User: The target is the ribosome maturation factor RimM: MENLINIGTIIGTHHLLGSVKMNSIFAETELIIGERVLLEKEDKRKLLTIKNIKRLNDKKLIVDFEEIGNIDQAKELNGFQMKIRRDLLPEKNEDEFYIKDLLGVEVFSDNEKIGEITDVMETAAHDILIIEDIVSKKEIMVPLVDEFVKKIDFKNNRIEVELIEGMRE

The starting design is a nanobody: QVQLVESGGGLVQAGGSLRLSCAASRSTQIPDLMGWYRQAPGKQRELVADIFSDGIQMYADSVKGRFTIARDNAKNTAYLQMNSLKPEDTAVYYCNALSNSVGDTSLWGQGTQVTVSS

Structure prediction before any mutation:
């Protein structure tokens, strides 16, 4: 049984023909062209078909839907989160995952929520999780290595980390 | 004029089972997505389970392993088998159906009460 993956949030319109701009680091955009996707905002749901996707930059996509033909229709989609079926993506081992799976995942330390992942920064040595601290609203930077990241639980939308002194200041 | 008709709710003891049904009457098209939400008194409505027309299923973590959703596309009917029921499952269960469209085209049933006694 496959779960939905949140791949980003619609943040505005793009041009007059109904394209939308979306915050997303989702990389496998070619795999979902022609597929149904679920848009959710609070208790509202829409089911739309991806007509085309192009990447504007590292964090933004431009998306066309088959069902959306003008800017007025596209404006109604502002603030919706886009979710896709996980079975549209290649299978992977427990230790393998896509970067897009990490965006918005809740982070826990000592069984307490400390924040959510807002970005993943790639470096030559390893990726770094960027977490917005739920209390201070400052960034917490955690290397994506076994020393600090103890468990990744996509089923429960949760990552467990073990921080050292100074990481959360 | 499509209508959703829920049935199968009731009172059951903890550990028991119930089966909910939701029929989408007068539809000329099979809904792309059917499922259930639930709402307990004083709480927000939450997703319980969904099923696509091609049989792909999704569950809330709180019910996974205990509830099973299925659908019969020939009858435009979805079923929720609820096993190992707990008092925290007590809620009004609402059927929902969704098709591809512009705007909000989701349909809601009137709800059916499920009460699980300890």
């Amino acid at each position: 049984m496959e779960n939905l993956i949140n791949i980003g949030t619609i943040i505005g319109t793009h041009h007059l023909l109904g394209s939308v701009k979306m915050n997303s680091i989702f990389a496998e955009t070619e795999l979902i062209i022609g597929e149904r996707v679920l848009l959710e905002k609070e208790d509202k749901r829409k089911l739309l078909t991806i007509k085309n996707i192009k990447r504007l930059n590292d964090k933004k996509l431009i998306v066309d839907f088959e069902e959306i033909g003008n800017i007025d229709q596209a404006k109604e989609l502002n603030g919706f989160q886009m979710k896709i079926r996980r079975d549209l993506l290649p299978e992977k081992n427990e230790d393998e995952f896509y970067i897009k799976d990490l965006l918005g995942v809740e982070v826990f330390s000592d069984n307490e929520k400390i924040g959510e992942i807002t970005d993943v920064m790639e470096t030559a040595a390893h990726d770094i999780l960027i977490i917005e601290d739920i209390v201070s609203k400052k960034e917490i930077m955690v290397p994506l290595v076994d020393e600090f990241v103890k468990k990744i639980d996509f089923k429960n939308n949760r990552i467990e980390v073990e921080l050292i002194e100074g990481m959360r200041e | 004029q499509v209508q959703l008709v829920e049935s199968g709710g009731g009172l059951v003891q903890a550990g028991g089972s119930l089966r909910l049904s939701c029929a989408a009457s007068r539809s000329t098209q099979i809904p792309d997505l059917m499922g259930w939400y639930r709402q307990a008194p004083g709480k927000q409505r939450e997703l319980v389970a969904d099923i696509f027309s091609d049989g792909i299923q999704m569950y809330a973590d709180s019910v996974k392993g205990r509830f099973t959703i299925a659908r019969d596309n020939a009858k435009n009917t979805a079923y929720l088998q609820m096993n190992s029921l707990k008092p925290e499952d007590t809620a009004v269960y609402y059927c929902n159906a969704l098709s591809n469209s512009v705007g909000d085209t989701s349909l809601w049933g009137q709800g059916t009460q499920v009460t699980v006694s300890s």

How does it sit on the target?

Reply: Its CDR3 lies along a target strand, with Leu98 against Arg45, Lys46 and Leu47. In CDR2, Asp50 forms a salt bridge with target Arg45, while Phe52 and Asp54 meet target Arg36 and Arg85. The structures are predictions and every outcome is inferred from them, with nothing measured. Numbering is sequential along each chain rather than following an antibody scheme.

User: What does D32E+F52I+G103N+D104S do?

Reply: Binder Asp32 rests on target Leu47, and Phe52 on Arg36 and Arg85, while Gly103 and Asp104 only graze the target. The variant is predicted to be deleterious. It has no reliably modelled complex, so the cause is unclear.

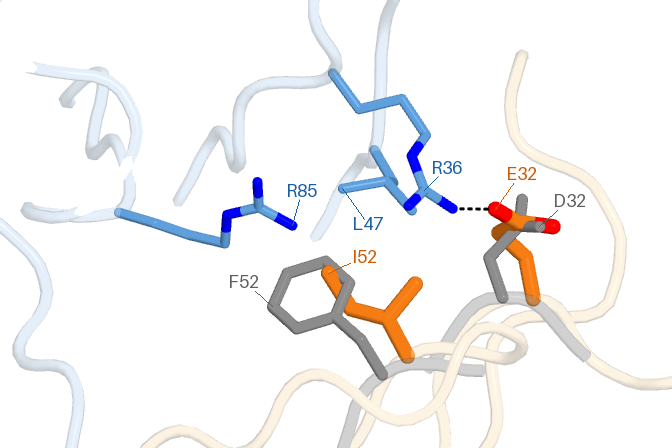
F52I and D32E near target Arg36, Leu47 and Arg85, with old side chains gray, new ones orange and target residues blue. The close-ups each come from a single predicted structure, whose polar contacts are dashed; some don't hold up in repeat predictions, and the text doesn't count them.

User: And I56R+Q57K+N100F+S101F?

Reply: Binder Ile56 touches target Arg85, and Asn100 hydrogen-bonds to target Thr49, Glu67 and the Leu47 backbone. Gln57 and Ser101 make little or no contact. The predicted effect is negative, and the placement is uncertain. Added positive charge near Arg85 could contribute, but no mutation is isolated.

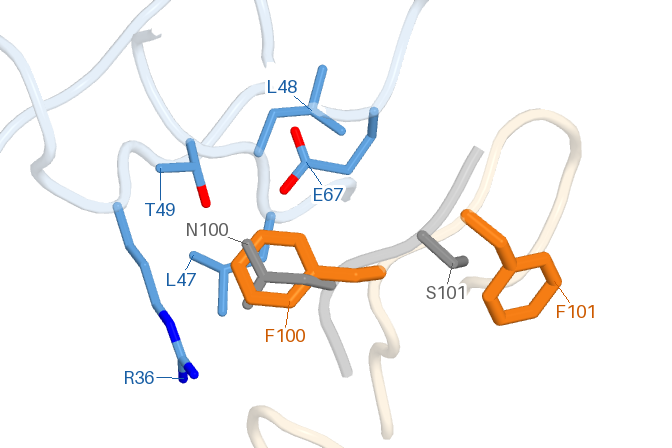
N100F and S101F beside target Leu47, Thr49 and Glu67.

User: What about L33T+V102Y?

Reply: Binder Leu33 brushes target Leu38 and Arg45, and Val102 lies against target Glu67, Ile68 and Gln73. This is a predicted loss, with no dependable structure to explain it.

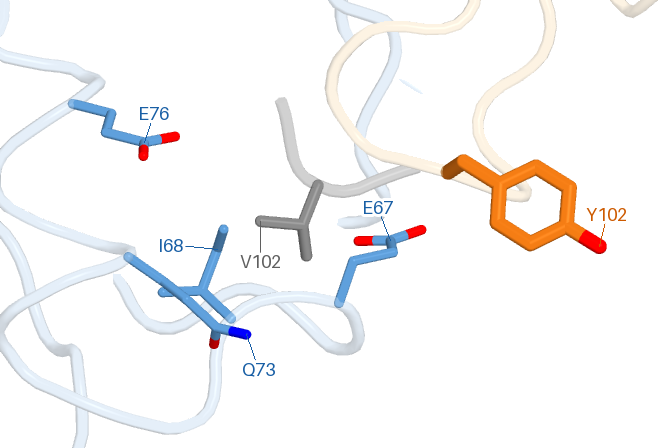
V102Y laid onto the earlier design's pose, near target Glu67, Ile68 and Gln73.

User: How does D54E+S99D+N100F+D104T fare?

Reply: Binder Asp54 pairs with target Arg36 and Arg85, Asn100 bonds to Leu47, Thr49 and Glu67, and Ser99 and Asp104 skim the target strand. The combination is predicted to be deleterious. Its contacts are unresolved, though phenylalanine cannot make asparagine's side-chain hydrogen bonds.

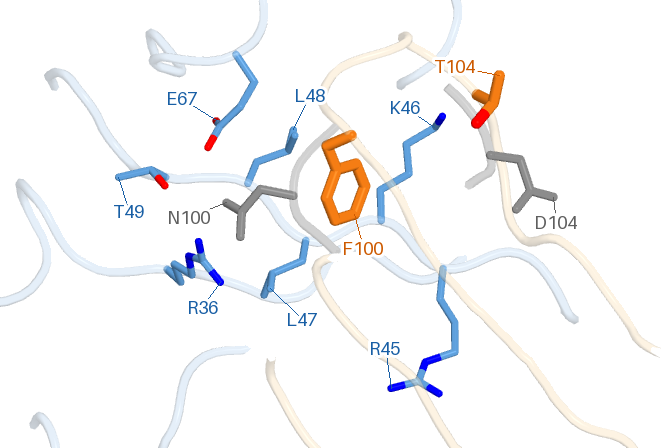
N100F and D104T with target Arg45, Lys46, Leu47 and Thr49.

User: What happens with D32L+L33A+F52Y+L98I?

Reply: Binder Asp32 and Leu98 sit on the target strand around Leu47, Leu33 lightly meets it, and Phe52 covers target Arg36 and Arg85. A predicted loss follows. No binding arrangement emerges clearly enough to say why.

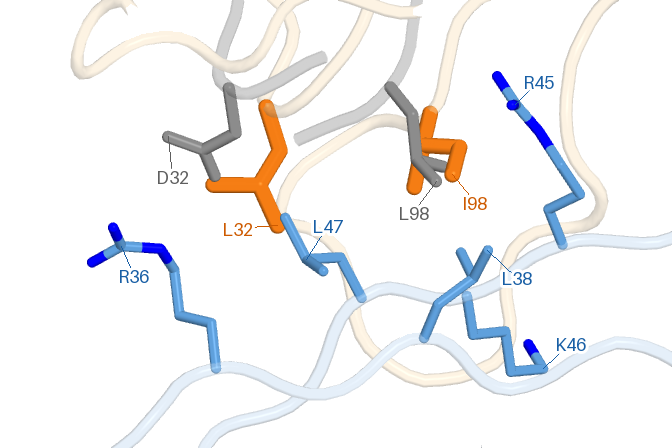
L98I and D32L near target Arg36, Arg45, Lys46 and Leu47.

User: And L33F+L98V?

Reply: Binder Leu33 just reaches target Leu38 and Arg45, while Leu98 spans target Arg45 to Leu47. The predicted effect is negative. One side chain grows as the other shrinks, and without a trustworthy complex their effects cannot be separated.

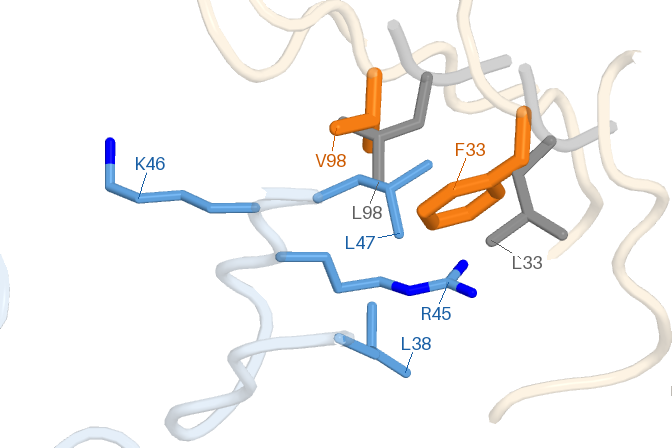
L98V and L33F beside target Leu38, Arg45, Lys46 and Leu47.

User: What about D32G+D50Y+F52S+D104N?

Reply: Binder Asp32 touches target Leu47, Asp50 pairs with Arg45, Phe52 meets Arg36 and Arg85, and Asp104 is peripheral. The variant is predicted to be deleterious, and its position on the target is unsettled. Removing several acidic side chains plausibly suits this basic surface poorly.

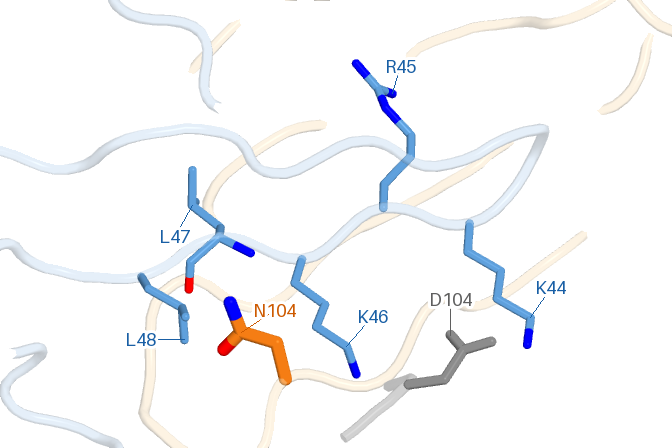
D104N laid onto the earlier design's pose, near target Lys44, Arg45 and Lys46.

User: How about Q57I+L98E?

Reply: Binder Gln57 has no lasting contact, whereas Leu98 lies along target Arg45, Lys46 and Leu47. The pair gives a predicted loss, so the starting design remains the running best. Partly burying a charge at position 98 may be costly, but there is no firm model to confirm that.

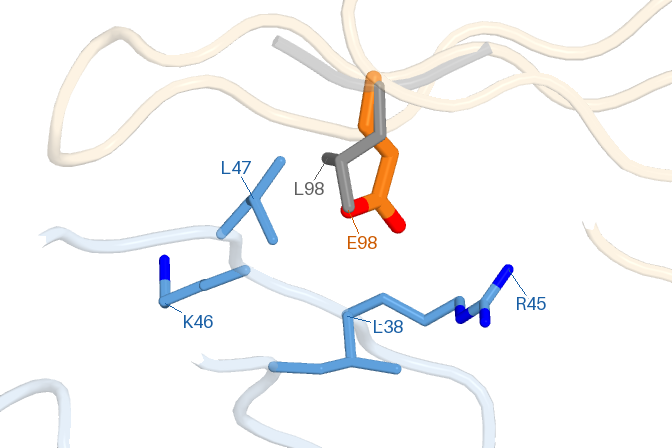
L98E laid onto the earlier design's pose, beside target Arg45, Lys46 and Leu47.

User: What does S101G do?

Reply: Binder Ser101 only grazes target Leu47. The result is a large predicted gain, and this variant becomes the running best. Gly101 makes a backbone-to-backbone hydrogen bond with Leu47, while binder Asn100 gives up its own bond to that backbone. Glycine has no side chain and tolerates unusual backbone angles, which probably lets the loop settle directly against the strand.

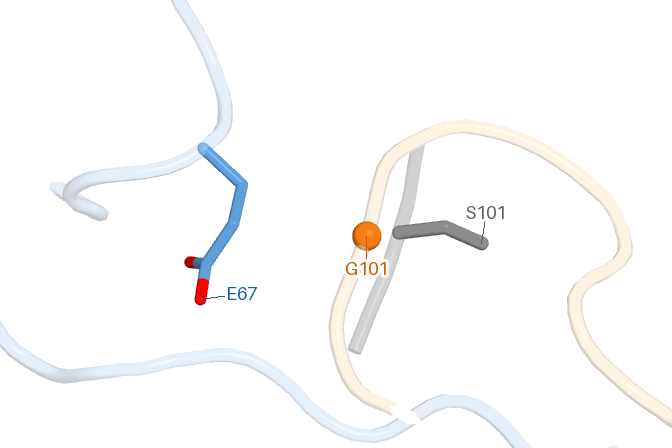
S101G with target Glu67.

User: What about S106Q on that design?

Reply: Binder Ser106 makes no consistent contact with the target. The mutation is predicted to be beneficial and is carried forward. Gln106 hydrogen-bonds to the backbone of target Asp43 and Arg45 and rests against Lys44 and Arg45, so its longer side chain seems to span a gap that serine cannot. Binder Tyr37 and Trp108 now touch target Asp43, and Asn100 regains its bond to Leu47, although Gly103 loses a backbone bond to target Lys46.

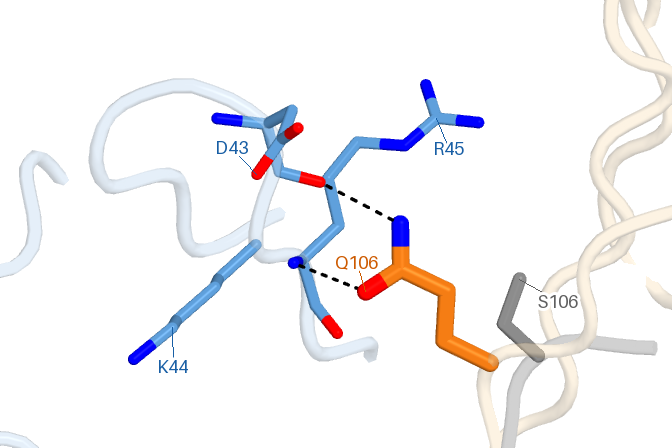
S106Q beside target Asp43, Lys44 and Arg45.

User: And Y59P+L98F?

Reply: Binder Tyr59 has no regular target partner, and Leu98 covers target Arg45 to Leu47. The predicted effect is strongly negative. Phe98 touches the same residues, but binder Tyr37 stops packing against target Asp43 and Arg45, and the binder's own Arg45 loses its salt bridge to Asp43. The bulkier ring may push the framework away, or proline may distort the binder's backbone.

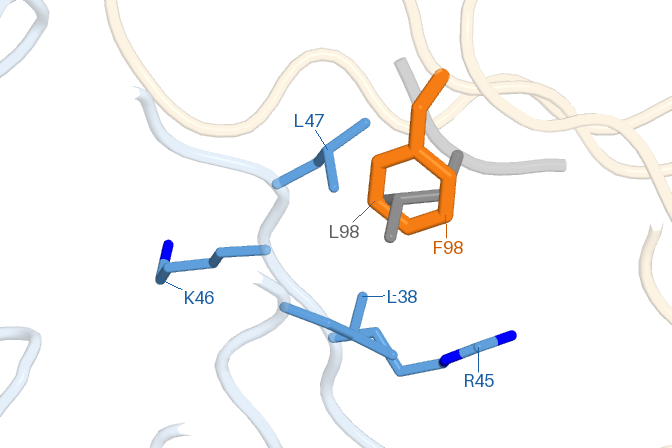
L98F near target Leu38, Arg45, Lys46 and Leu47.

User: How does D32Y fare?

Reply: In the running best, binder Asp32 forms a salt bridge with target Arg36 and touches Leu47. Tyrosine brings a predicted loss. It lies against both residues but cannot pair with the charge, which is the likely cost. Hydrogen bonds also shift: binder Asn100 trades target Leu47 for Arg36, Gly103 regains Lys46, and Gln106 loses the Arg45 backbone.

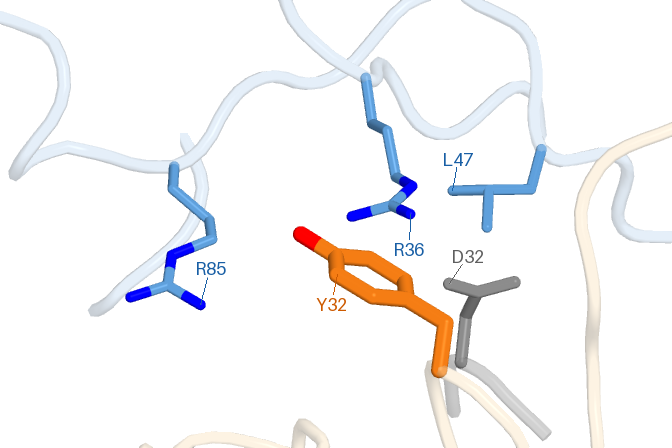
D32Y with target Arg36, Leu47 and Arg85.

User: What happens with M58Q+G101L?

Reply: Binder Met58 touches target Leu4, and Gly101 bonds to the target's Leu47 backbone. This variant is predicted to be strongly deleterious. Gln58 still reaches Leu4, but Leu101 holds no stable contact, and binder Asn100 loses its bond to target Thr49. That points toward a side chain at 101 lifting the loop off the strand, though M58Q may contribute.

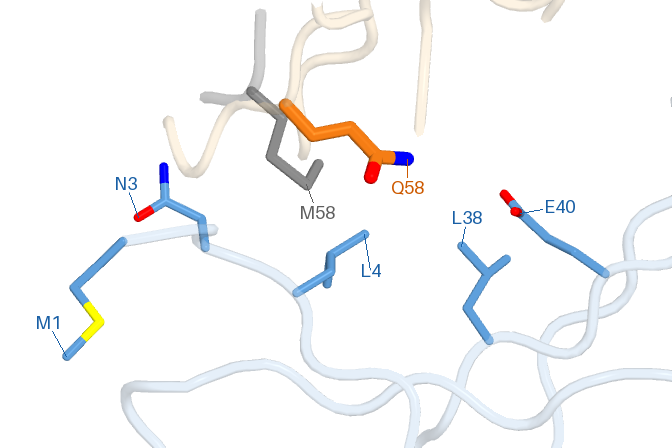
M58Q near target Met1, Asn3 and Leu4.

User: What about L33K+I56T?

Reply: Binder Leu33 now sits against target Leu38, and Ile56 against target Asn3 and Arg85. The predicted loss is large, and the nanobody can no longer be placed reliably. Both mutations make a nonpolar contact residue polar or charged, so either could disrupt packing.

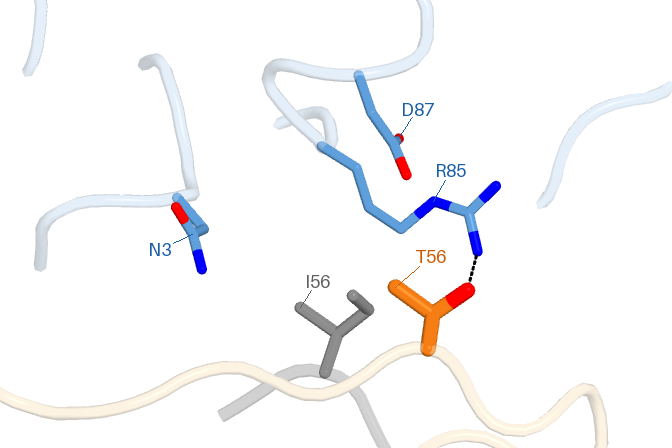
I56T beside target Asn3, Arg85 and Asp87.

User: And D32L by itself?

Reply: Binder Asp32 again starts out paired with target Arg36 and touching Leu47. The predicted effect is negative. Leu32 contacts both, and hydrogen bonds appear from binder Asn100 to Arg36 and from Gly103 to target Lys46. Since leucine and tyrosine each fall short alone, packing apparently does not replace the salt bridge here.

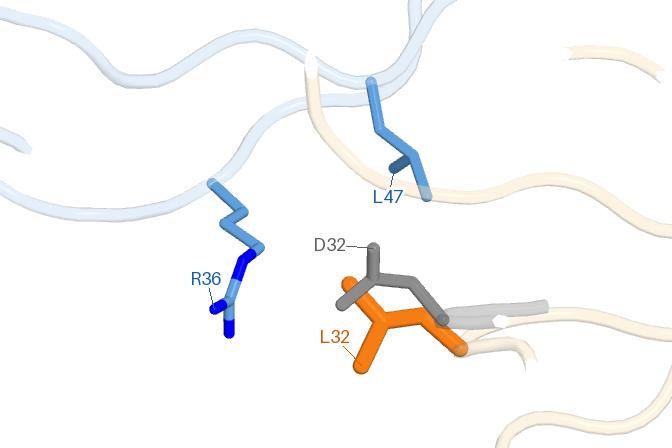
D32L with target Arg36 and Leu47.

User: What does I56L+V102G do?

Reply: Binder Ile56 meets target Asn3 and Arg85, and Val102 leans on target Glu67. Together the mutations are predicted to be beneficial, and both join the running best. Leu56 keeps the same partners, while Gly102 only skims target Lys46, Leu48 and Glu67. The contacts do not explain the gain, although a better-shaped side chain or a more pliable loop might.

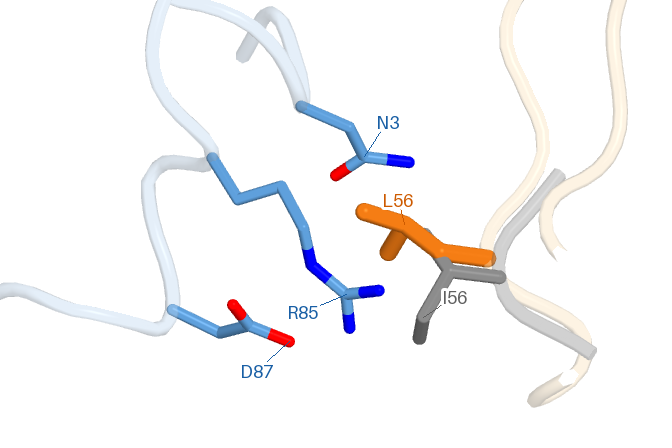
I56L near target Asn3, Arg85 and Asp87.

User: How about S53D+M58V+L98V+N100R?

Reply: Binder Ser53 has no persistent contact, Met58 touches target Asn3 and Leu4, and Leu98 spans target Arg45 to Leu47. Asn100 rests on target Arg36 and Leu47 and hydrogen-bonds to Thr49, Glu67 and the Leu47 backbone. The predicted effect is positive, and all four mutations are kept.

Asp53 adds a salt bridge to target Arg36. Val58 retains Leu4, Val98 retains Arg45 and Lys46, and Arg100 lies on Arg36 and Leu47 without the old hydrogen bonds. The new charge pair may outweigh those losses, but no mutation can be credited alone. L98V also appears in the earlier predicted loss with L33F, so the accompanying changes seem to matter.

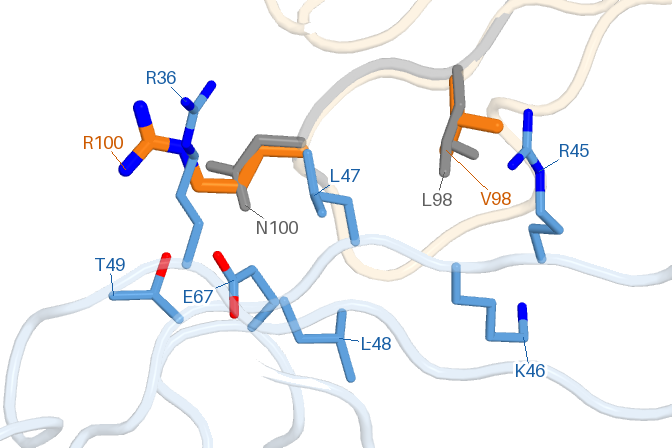
N100R and L98V with target Arg36, Arg45, Lys46 and Leu47.

User: And D54Y?

Reply: Binder Asp54 forms a salt bridge with target Arg85. Replacing it is predicted to be deleterious. Tyr54 lies against target Arg36 and Arg85, but binder Phe52 and Leu56 both lose contact with Arg85. Binder Leu33 gains contact with target Arg45, and Asp61 is no longer near the like-charged target Glu2, apparently without compensating. The ring probably costs both the charge pairing and its neighbours' packing.

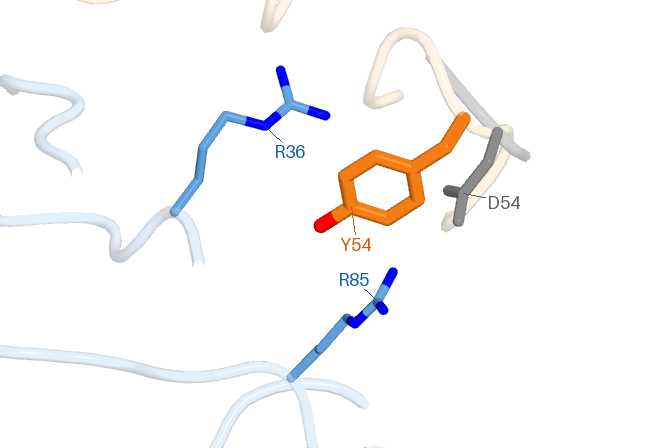
D54Y beside target Arg36 and Arg85.

User: Which design is best overall?

Reply: It carries S53D+I56L+M58V+L98V+N100R+S101G+V102G+S106Q, a large predicted gain over the start, with a confidently modelled interface. Its sequence is: QVQLVESGGGLVQAGGSLRLSCAASRSTQIPDLMGWYRQAPGKQRELVADIFDDGLQVYADSVKGRFTIARDNAKNTAYLQMNSLKPEDTAVYYCNAVSRGGGDTQLWGQGTQVTVSS

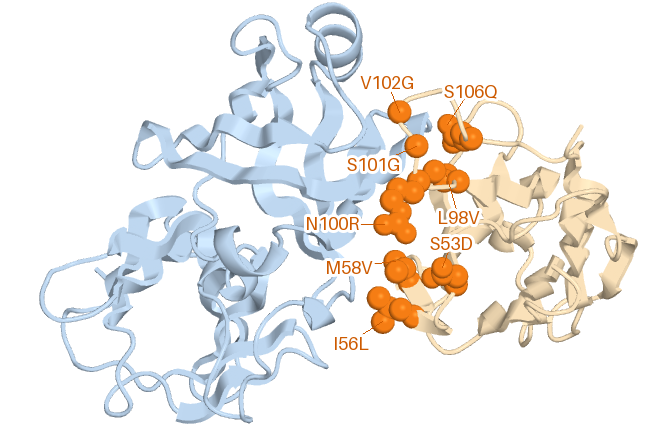
The final complex, with the target pale blue, the binder pale orange and side chains that differ from the start as orange spheres.

User: What does this target want from a binder?

Reply: The predictions favor hydrogen bonds to the target's backbone between Asp43 and Leu47. Single mutations support glycine at binder position 101, against Leu47, and glutamine at 106, reaching Asp43 and Arg45. Binder Tyr37, Trp108 and an aliphatic residue at 98 pack along the same stretch.

They also favor acidic side chains facing the target's arginines: binder Asp32 and Asp53 for Arg36, Asp50 for Arg45, and Asp54 for Arg85. The evidence is clearest at 32 and 54. Nonpolar residues at binder positions 33, 52, 56 and 58 cover target Leu38, Leu4 and Arg85, though their support comes only from combined mutations.

The predictions argue against trading the salt bridges at 32 or 54 for hydrophobic bulk. More tentatively, they disfavor a large side chain at 101, an aromatic or acidic one at 98, and polar or charged replacements at 33 and 56.